The target is the FtsK domain of the ESX-5 secretion system protein EccC5 from Mycobacterium marinum.

Target sequence: LQPVYLNFAENSHLMVTGRRECGRTTTLATIMSEIGRLYAPGATSVPAPPPGQPSAQVWLIDPRRQLLTALGSNYVERFAYNLDGVQAMMGELAAVLAGREPPPGLSAEELLSRSWWSGPEIFLIVDDIQQLPPGFDSPLHKAAPWVNRAADVGLHVIVTRSFGGWSSAGSDPMLRALHQANAPLLVMDADPDE

Starting minibinder sequence: QKAQTSLVYDDGRVIAELRREPPANDKPNVLYLKVPDSATDVTFNIRIERINGNLMIRFSATRPGDQ

Folding the sequences together gives this model.
Amino acid sequence: LQPVYLNFAENSHLMVTGRRECGRTTTLATIMSEIGRLYAPGATSVPAPPPGQPSAQVWLIDPRRQLLTALGSNYVERFAYNLDGVQAMMGELAAVLAGREPPPGLSAEELLSRSWWSGPEIFLIVDDIQQLPPGFDSPLHKAAPWVNRAADVGLHVIVTRSFGGWSSAGSDPMLRALHQANAPLLVMDADPDE
Amino acid sequence: QKAQTSLVYDDGRVIAELRREPPANDKPNVLYLKVPDSATDVTFNIRIERINGNLMIRFSATRPGDQ
């Protein structure tokens, strides 16, 4: 019964794939609950949040509406399930992340301290990313530029995807950015030898 | 870094397998998880913990009646 660990601080992101009904959505629900626990007001495992703000927010994209029970949680800040909602959410997210870009002229010490912005860590969580338009029509393209700089801007991206079509995922700007950032991949219910 | 494999047993049966492939050139950081369909009473647990300042994702499995 040895636990297995991934160092999420070295890798800001997580990709989850597997066959249908292998527990991908349940995995997201568990991760969301853990974010809520880890960043809750009064939690002993993290610094106290700034007054009037949570230490983290979940921005949830749920095209198949399989995570609706999470909407009652006070750490879910944004929710979208259709293309119009996702596009609006990505516009808002891009504006927030752009405001977190380091200004010119910062010293190395200032860059390491990440002192030029304040606010919650943002967990962008996408269930079944293959349900969104792929490639150039992907609404997630607006957030992809920050994937390689995610730690600087307080971004974490966690996505699930079905098997099938994995080789063609390279045309999706978000999946390509995650792959190029060496994001950890959890493969559920698969034989590594296959 | 070496590949890691962790097996979860119930009464001599493997009910879950976690296998981590080590990172390599041009290969992603991959963790394989296998749970037989017959293991319906196994709960996969994911904890996110801060350990020595590092944000860690911890995978484990439990059954009803376990701690």

All structures and binding outcomes described here are computational predictions, and none was measured.

## Mutant 1

With p.Ile48Leu/p.Ile57Leu/p.Arg58Tyr, predicted binding was essentially unchanged, so the starting design remained the running best. Originally, Ile48 in binder strand 4 lay against the target's helical Glu34 and Leu38. In binder strand 5, Ile57 rested on target Phe8, and Arg58 hydrogen-bonded to target Tyr5. The mutant could not be placed reliably on the target, leaving its contacts unknown.

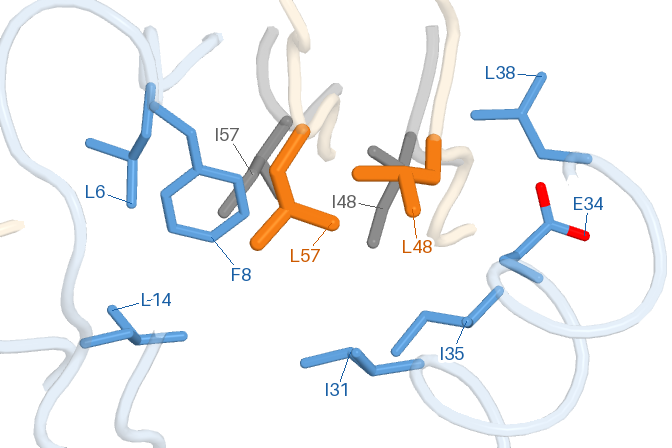
The changes p.Ile48Leu/p.Ile57Leu are shown near target Phe8, Glu34 and Leu38, with old side chains gray, new ones orange and target residues blue. Only one of the repeated predictions is pictured each time, with dashes for its possible hydrogen bonds; the text goes by what most predictions agree on, which may be fewer bonds.

## Mutant 2

The combination p.Leu7Glu/p.Val14Arg/p.Leu31Val was predicted to improve binding and became the running best. In binder strand 3, Val31 kept leucine's packing against target Val4, Leu6 and Leu186 and its backbone hydrogen bonds to target Leu185 and Val187. Binder Phe44 and Phe59 now reached target Leu186 too, while binder positions 7 and 14 still made little or no contact. The smaller, strand-favoring valine may have made room for the rings, but its effect was not isolated.

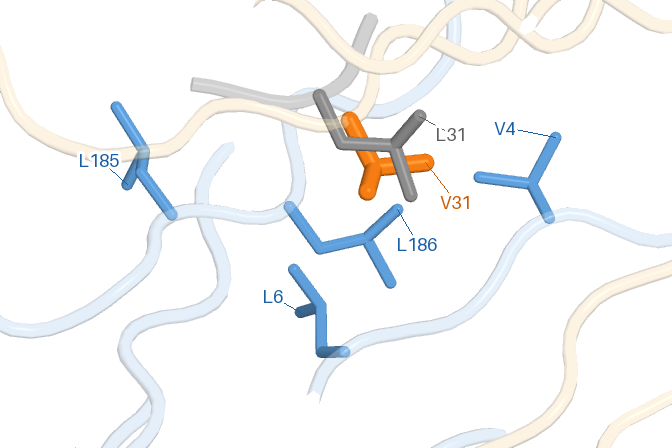
The change p.Leu31Val is shown with target Val4, Leu6, Leu185 and Leu186.

## Mutant 3

Predicted affinity decreased with p.Gln4Leu/p.Asn29His/p.Arg47Lys, which was dropped. Binder position 4 stayed peripheral, and His29 in a binder loop preserved asparagine's contacts with target Pro184 and Leu185. Binder Lys47 still touched target Glu34 but lost arginine's salt bridge to it. Lysine's shorter reach is a plausible cause, though the other changes may have contributed.

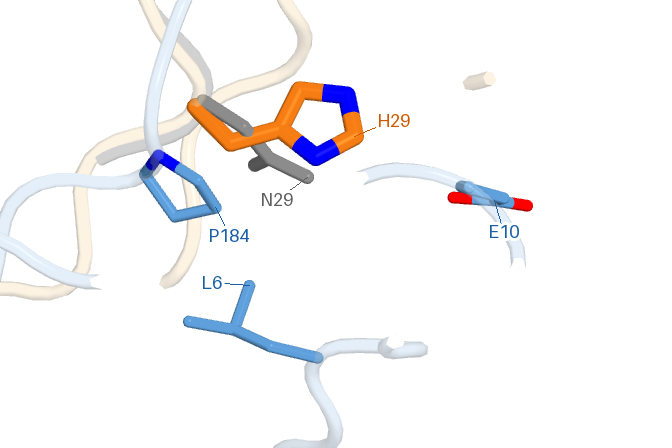
The change p.Asn29His is shown beside target Leu6, Glu10 and Pro184.

## Mutant 4

The pair p.Arg20Leu/p.Tyr32Val ranked level with the running best and was not kept. In binder strand 2, Leu20 lay against target Val4 as arginine had. Binder Tyr32 had covered target Val187 and Pro192, whereas the short valine only grazed Val187, suggesting that the ring was dispensable.

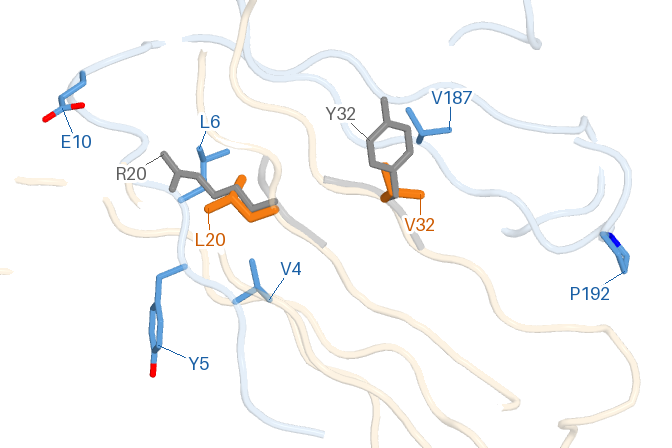
The changes p.Arg20Leu/p.Tyr32Val appear with target Val4, Val187 and Pro192.

## Mutant 5

The single change p.Ala61Leu greatly increased predicted affinity and was carried forward. This position in binder strand 5 only brushed target Leu1, both before and after. Leucine offers more nonpolar surface and generally suits a strand better than alanine, but the contacts do not explain so large an effect.

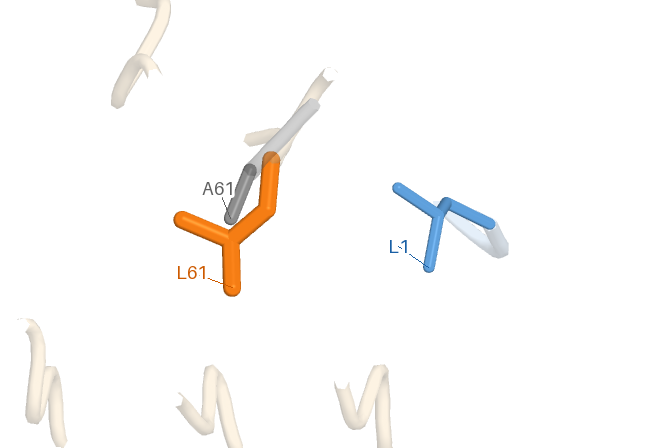
The change p.Ala61Leu is shown next to target Leu1.

## Mutant 6

Introducing p.Asn29Ser/p.Val31Ile was predicted to impair binding, and the running best stood. Binder Ser29 held the backbone bond to target Leu185 but gave up asparagine's packing against target Leu6. Binder Ile31 met the same partners as valine, while binder Gln4 and Arg20 lost hydrogen bonds to the backbone of target Tyr5. Isoleucine's extra bulk may have nudged that target strand, although the changes were not separated.

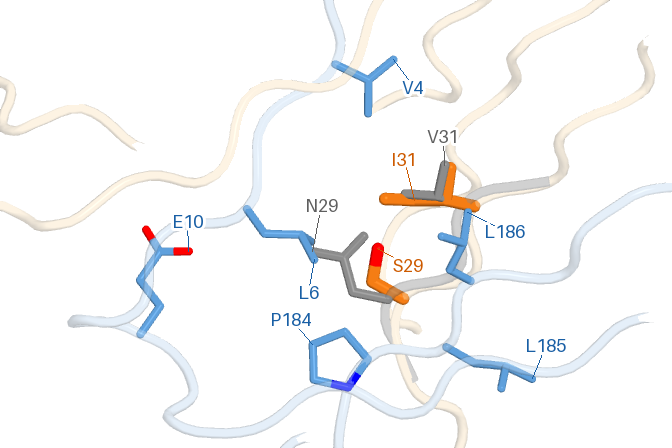
The changes p.Asn29Ser/p.Val31Ile appear among target Val4, Leu6, Leu185 and Leu186.

## Mutant 7

With p.Arg20Leu/p.Asn29Ala/p.Ile48Leu, predicted binding was slightly stronger, and this became the running best. Binder Leu48 kept its backbone hydrogen bonds to target Glu34 and Arg37 and added packing against Ile35 in the same helix. Binder Leu20 lost arginine's bond to target Tyr5, and Ala29 no longer reached target Leu6. A better hydrophobic fit at the helix may have outweighed those losses, though both leucines had appeared earlier in mutants with no net gain.

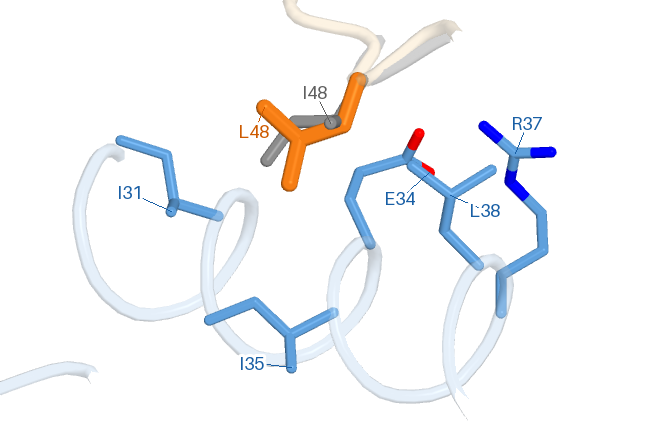
The change p.Ile48Leu is shown against target Ile31, Glu34, Ile35 and Leu38.

## Mutant 8

The changes p.Ala29Met/p.Leu48Tyr were predicted to be damaging and were discarded. Both added contacts: binder Met29 reached target Leu6, and Tyr48 spread onto target Ile31 and Leu38. However, binder Lys27 lost its bond to target Asn182, and binder Pro28 and Val30 came away from target Leu185. The larger side chains may have gained packing at the expense of the surrounding fit.

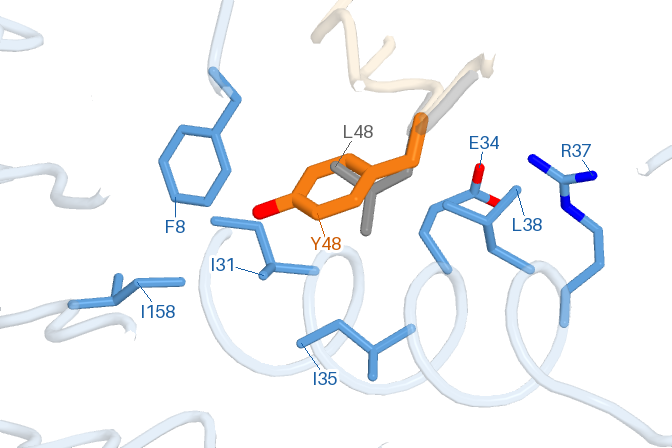
The change p.Leu48Tyr appears with target Ile31, Glu34, Ile35 and Leu38.

## Mutant 9

The mutant p.Ala29Tyr/p.Asn54Tyr/p.Phe59Ile ranked lower than the running best and was set aside. Binder Tyr29 gained contact with target Leu6, and Tyr54 touched target Ala9 as asparagine had. In binder strand 5, Ile59 kept the backbone bond to target Val4 but lost phenylalanine's packing against target Val4, Leu6 and Leu186. Uncovering this hydrophobic patch probably contributed.

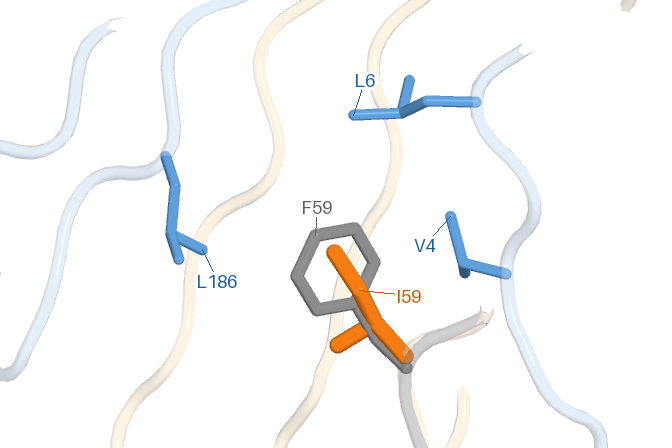
The change p.Phe59Ile is shown with target Val4, Leu6 and Leu186.

## Mutant 10

The pair p.Lys27Val/p.Tyr32Leu was predicted to be tolerated but brought no gain and was not retained. Binder Val27 lost the loop's backbone hydrogen bond to target Asn182. Binder Leu32 took over tyrosine's contact with target Val187, again suggesting that this nonpolar spot did not require an aromatic partner.

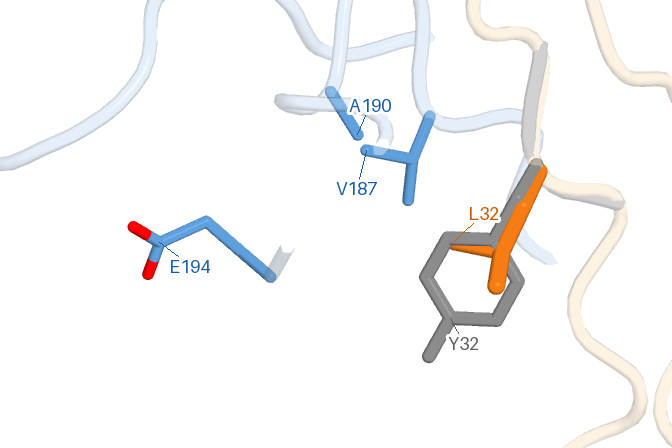
The change p.Tyr32Leu appears near target Val187, Ala190 and Glu194.

## Mutant 11

Predicted affinity hardly moved with p.Asn54Gln/p.Arg58Val, leaving the running best in place. Binder Gln54 stayed against target Ala9 and added a hydrogen bond to target Asn7. Binder Val58 still contacted target Pro3 and Tyr5 but could not supply arginine's side-chain hydrogen bond. The salt bridge from binder Arg47 to target Glu34 also vanished, along with that arginine's closeness to the like-charged target Arg37, so losing the bridge was not always costly.

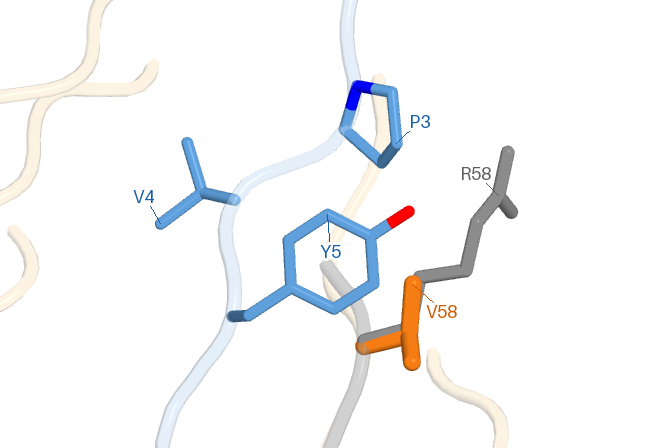
The change p.Arg58Val is shown beside target Pro3, Val4 and Tyr5.

## Mutant 12

On its own, p.Met56Leu left predicted binding about the same and was not adopted. In binder strand 5, leucine lay against target Tyr5 and Asn7 just as methionine had. Either medium-sized nonpolar side chain appeared adequate for this face of the target strand.

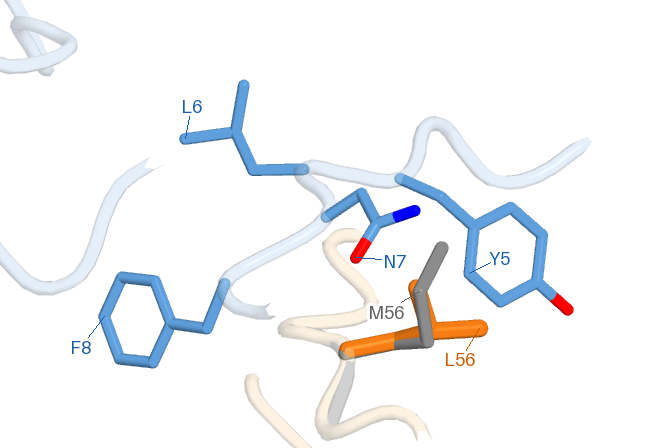
The change p.Met56Leu appears alongside target Tyr5 and Asn7.

## Mutant 13

The pair p.Val35Leu/p.Asp37Lys was predicted to be slightly advantageous and joined the running best. Neither binder position had been in stable contact with the target. Afterward, Leu35 in binder strand 3 skimmed target Asp189 and Ala190, and Lys37 in the following loop approached target Glu21. A positive charge may suit this acidic neighborhood better than a negative one, but no salt bridge formed and neither change was tested alone.

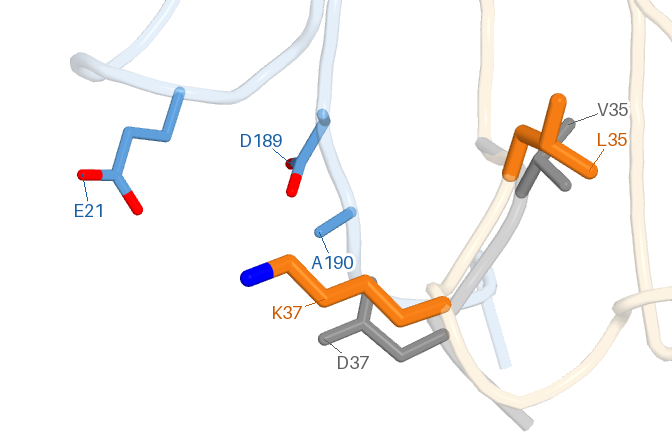
The changes p.Val35Leu/p.Asp37Lys are shown with target Glu21, Asp189 and Ala190.

## Mutant 14

With p.Lys27Thr/p.Phe44Asn/p.Leu48Tyr, predicted binding was weaker, so none was kept. Phe44 in binder strand 4 had packed against target Leu186 and Met188, and the small, polar asparagine made no lasting contact. Binder Thr27 lost the bond to target Asn182, while Tyr48 traded target Ile35 for Phe8, Ile31 and Leu38. Losing the phenylalanine is a likely cause, although Tyr48 was also present in the lower-ranked mutant 8.

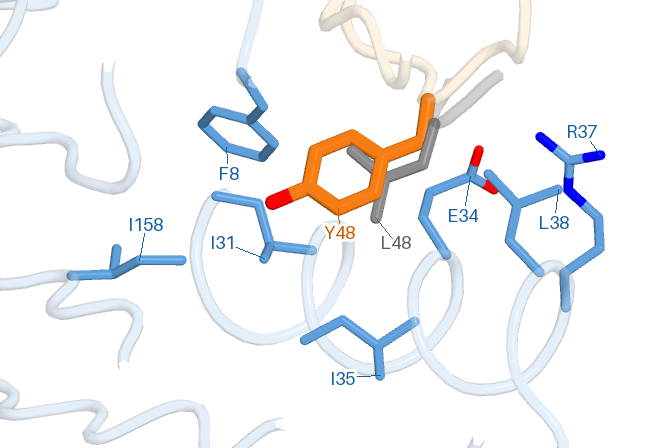
The change p.Leu48Tyr is shown among target Phe8, Ile31, Glu34 and Leu38.

## Mutant 15

The combination p.Tyr32Val/p.Leu35Met/p.Leu55Pro ranked alongside the running best without replacing it. Binder Val32 largely withdrew from target Val187, while Met35 gained a backbone bond to target Asp189. Binder Pro55 kept leucine's packing and backbone bond with target Phe8. Proline has no amide hydrogen to donate, so that bond presumably used its carbonyl.

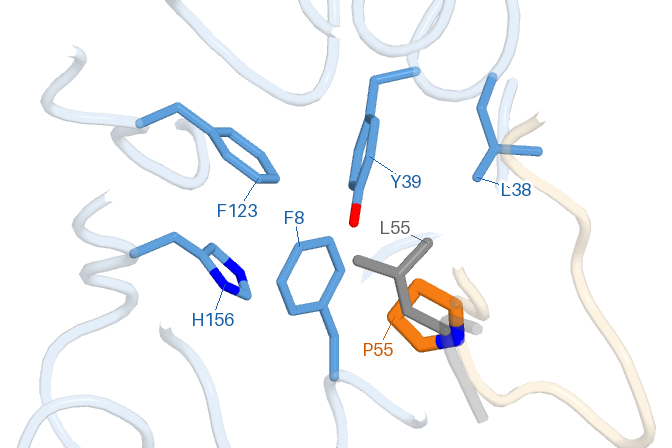
The change p.Leu55Pro appears near target Phe8, Leu38 and Tyr39.

## Mutant 16

The change p.Leu55Arg was predicted to be neutral and was not carried forward. Binder Arg55 kept the backbone bond to target Phe8 but exchanged packing on that ring for contact and a hydrogen bond with target Tyr39, plus a salt bridge to target Glu121. The polar gains may simply have balanced the hydrophobic loss.

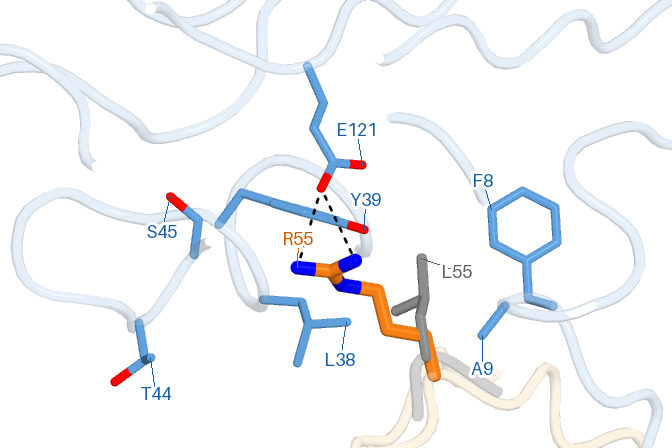
The change p.Leu55Arg is shown with target Phe8, Tyr39 and Glu121.

## Mutant 17

Predicted affinity decreased slightly with p.Phe59Val, so phenylalanine stayed. Binder Val59 maintained the backbone bond and packing with target Val4 but fell short of target Leu6 and Leu186. This isolated change supports the inference from mutant 9 that a large ring spans the patch better than a short, branched side chain.

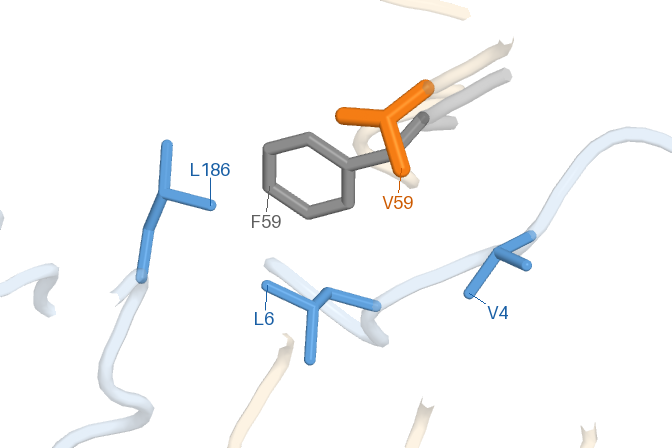
The change p.Phe59Val appears against target Val4, Leu6 and Leu186.

## Mutant 18

The change p.Gln1Met made no appreciable difference to predicted binding and was left out. At the binder's N terminus, glutamine had hydrogen-bonded to the backbone of target Tyr5, whereas methionine only lightly touched target Tyr5 and Glu10. A bond from a probably mobile chain end seemed to be worth little.

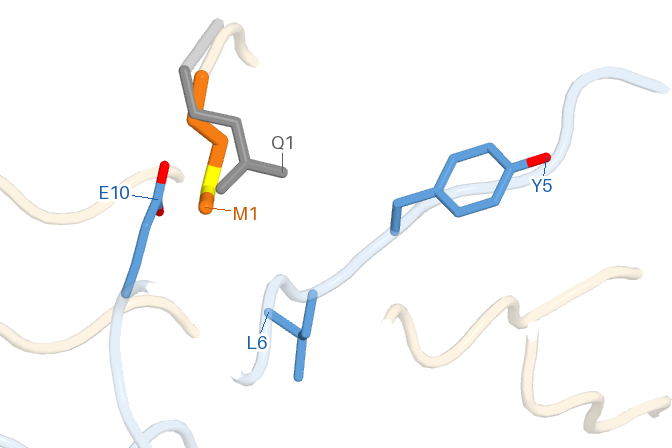
The change p.Gln1Met is shown near target Tyr5, Leu6 and Glu10.

## The overall best and what the target favors

Mutant 13 was the overall best, ranking far higher than the starting design, with a confidently predicted interface. It carried p.Leu7Glu/p.Val14Arg/p.Arg20Leu/p.Asn29Ala/p.Leu31Val/p.Val35Leu/p.Asp37Lys/p.Ile48Leu/p.Ala61Leu.

Final sequence: QKAQTSEVYDDGRRIAELRLEPPANDKPAVVYLKLPKSATDVTFNIRLERINGNLMIRFSLTRPGDQ

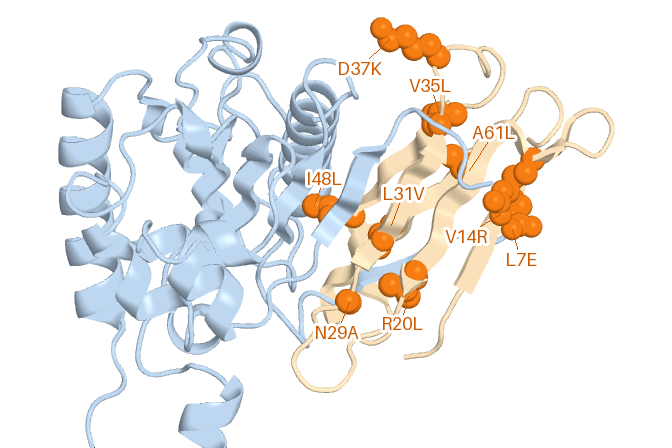
The whole final complex is shown with the target pale blue, the binder pale orange and side chains that differ from the start as orange spheres.

The predictions favor a binder that pairs its backbone with two target segments: binder positions 29, 31 and 33 along target Leu185 to Asp189, and positions 55, 57 and 59 along target Val4 to Phe8. Between these segments, they favor a compact Val31 with aromatic Phe44 and Phe59 on the binder, covering target Val4, Leu6, Leu186 and Met188. Binder Ile46 and Leu48 supply aliphatic packing against the target helix, with Arg47 near target Glu34. Leucine at binder position 61 gave the clearest predicted gain, for reasons the contacts leave open, and Leu35 with Lys37 added a little.

Binder positions 1, 32, 55, 56 and 58 appear permissive. The predictions argue against shrinking binder Phe59. Less certainly, since these changes came with others, they also disfavor a small polar residue at binder position 44, tyrosine at 48 and bulky residues at 29.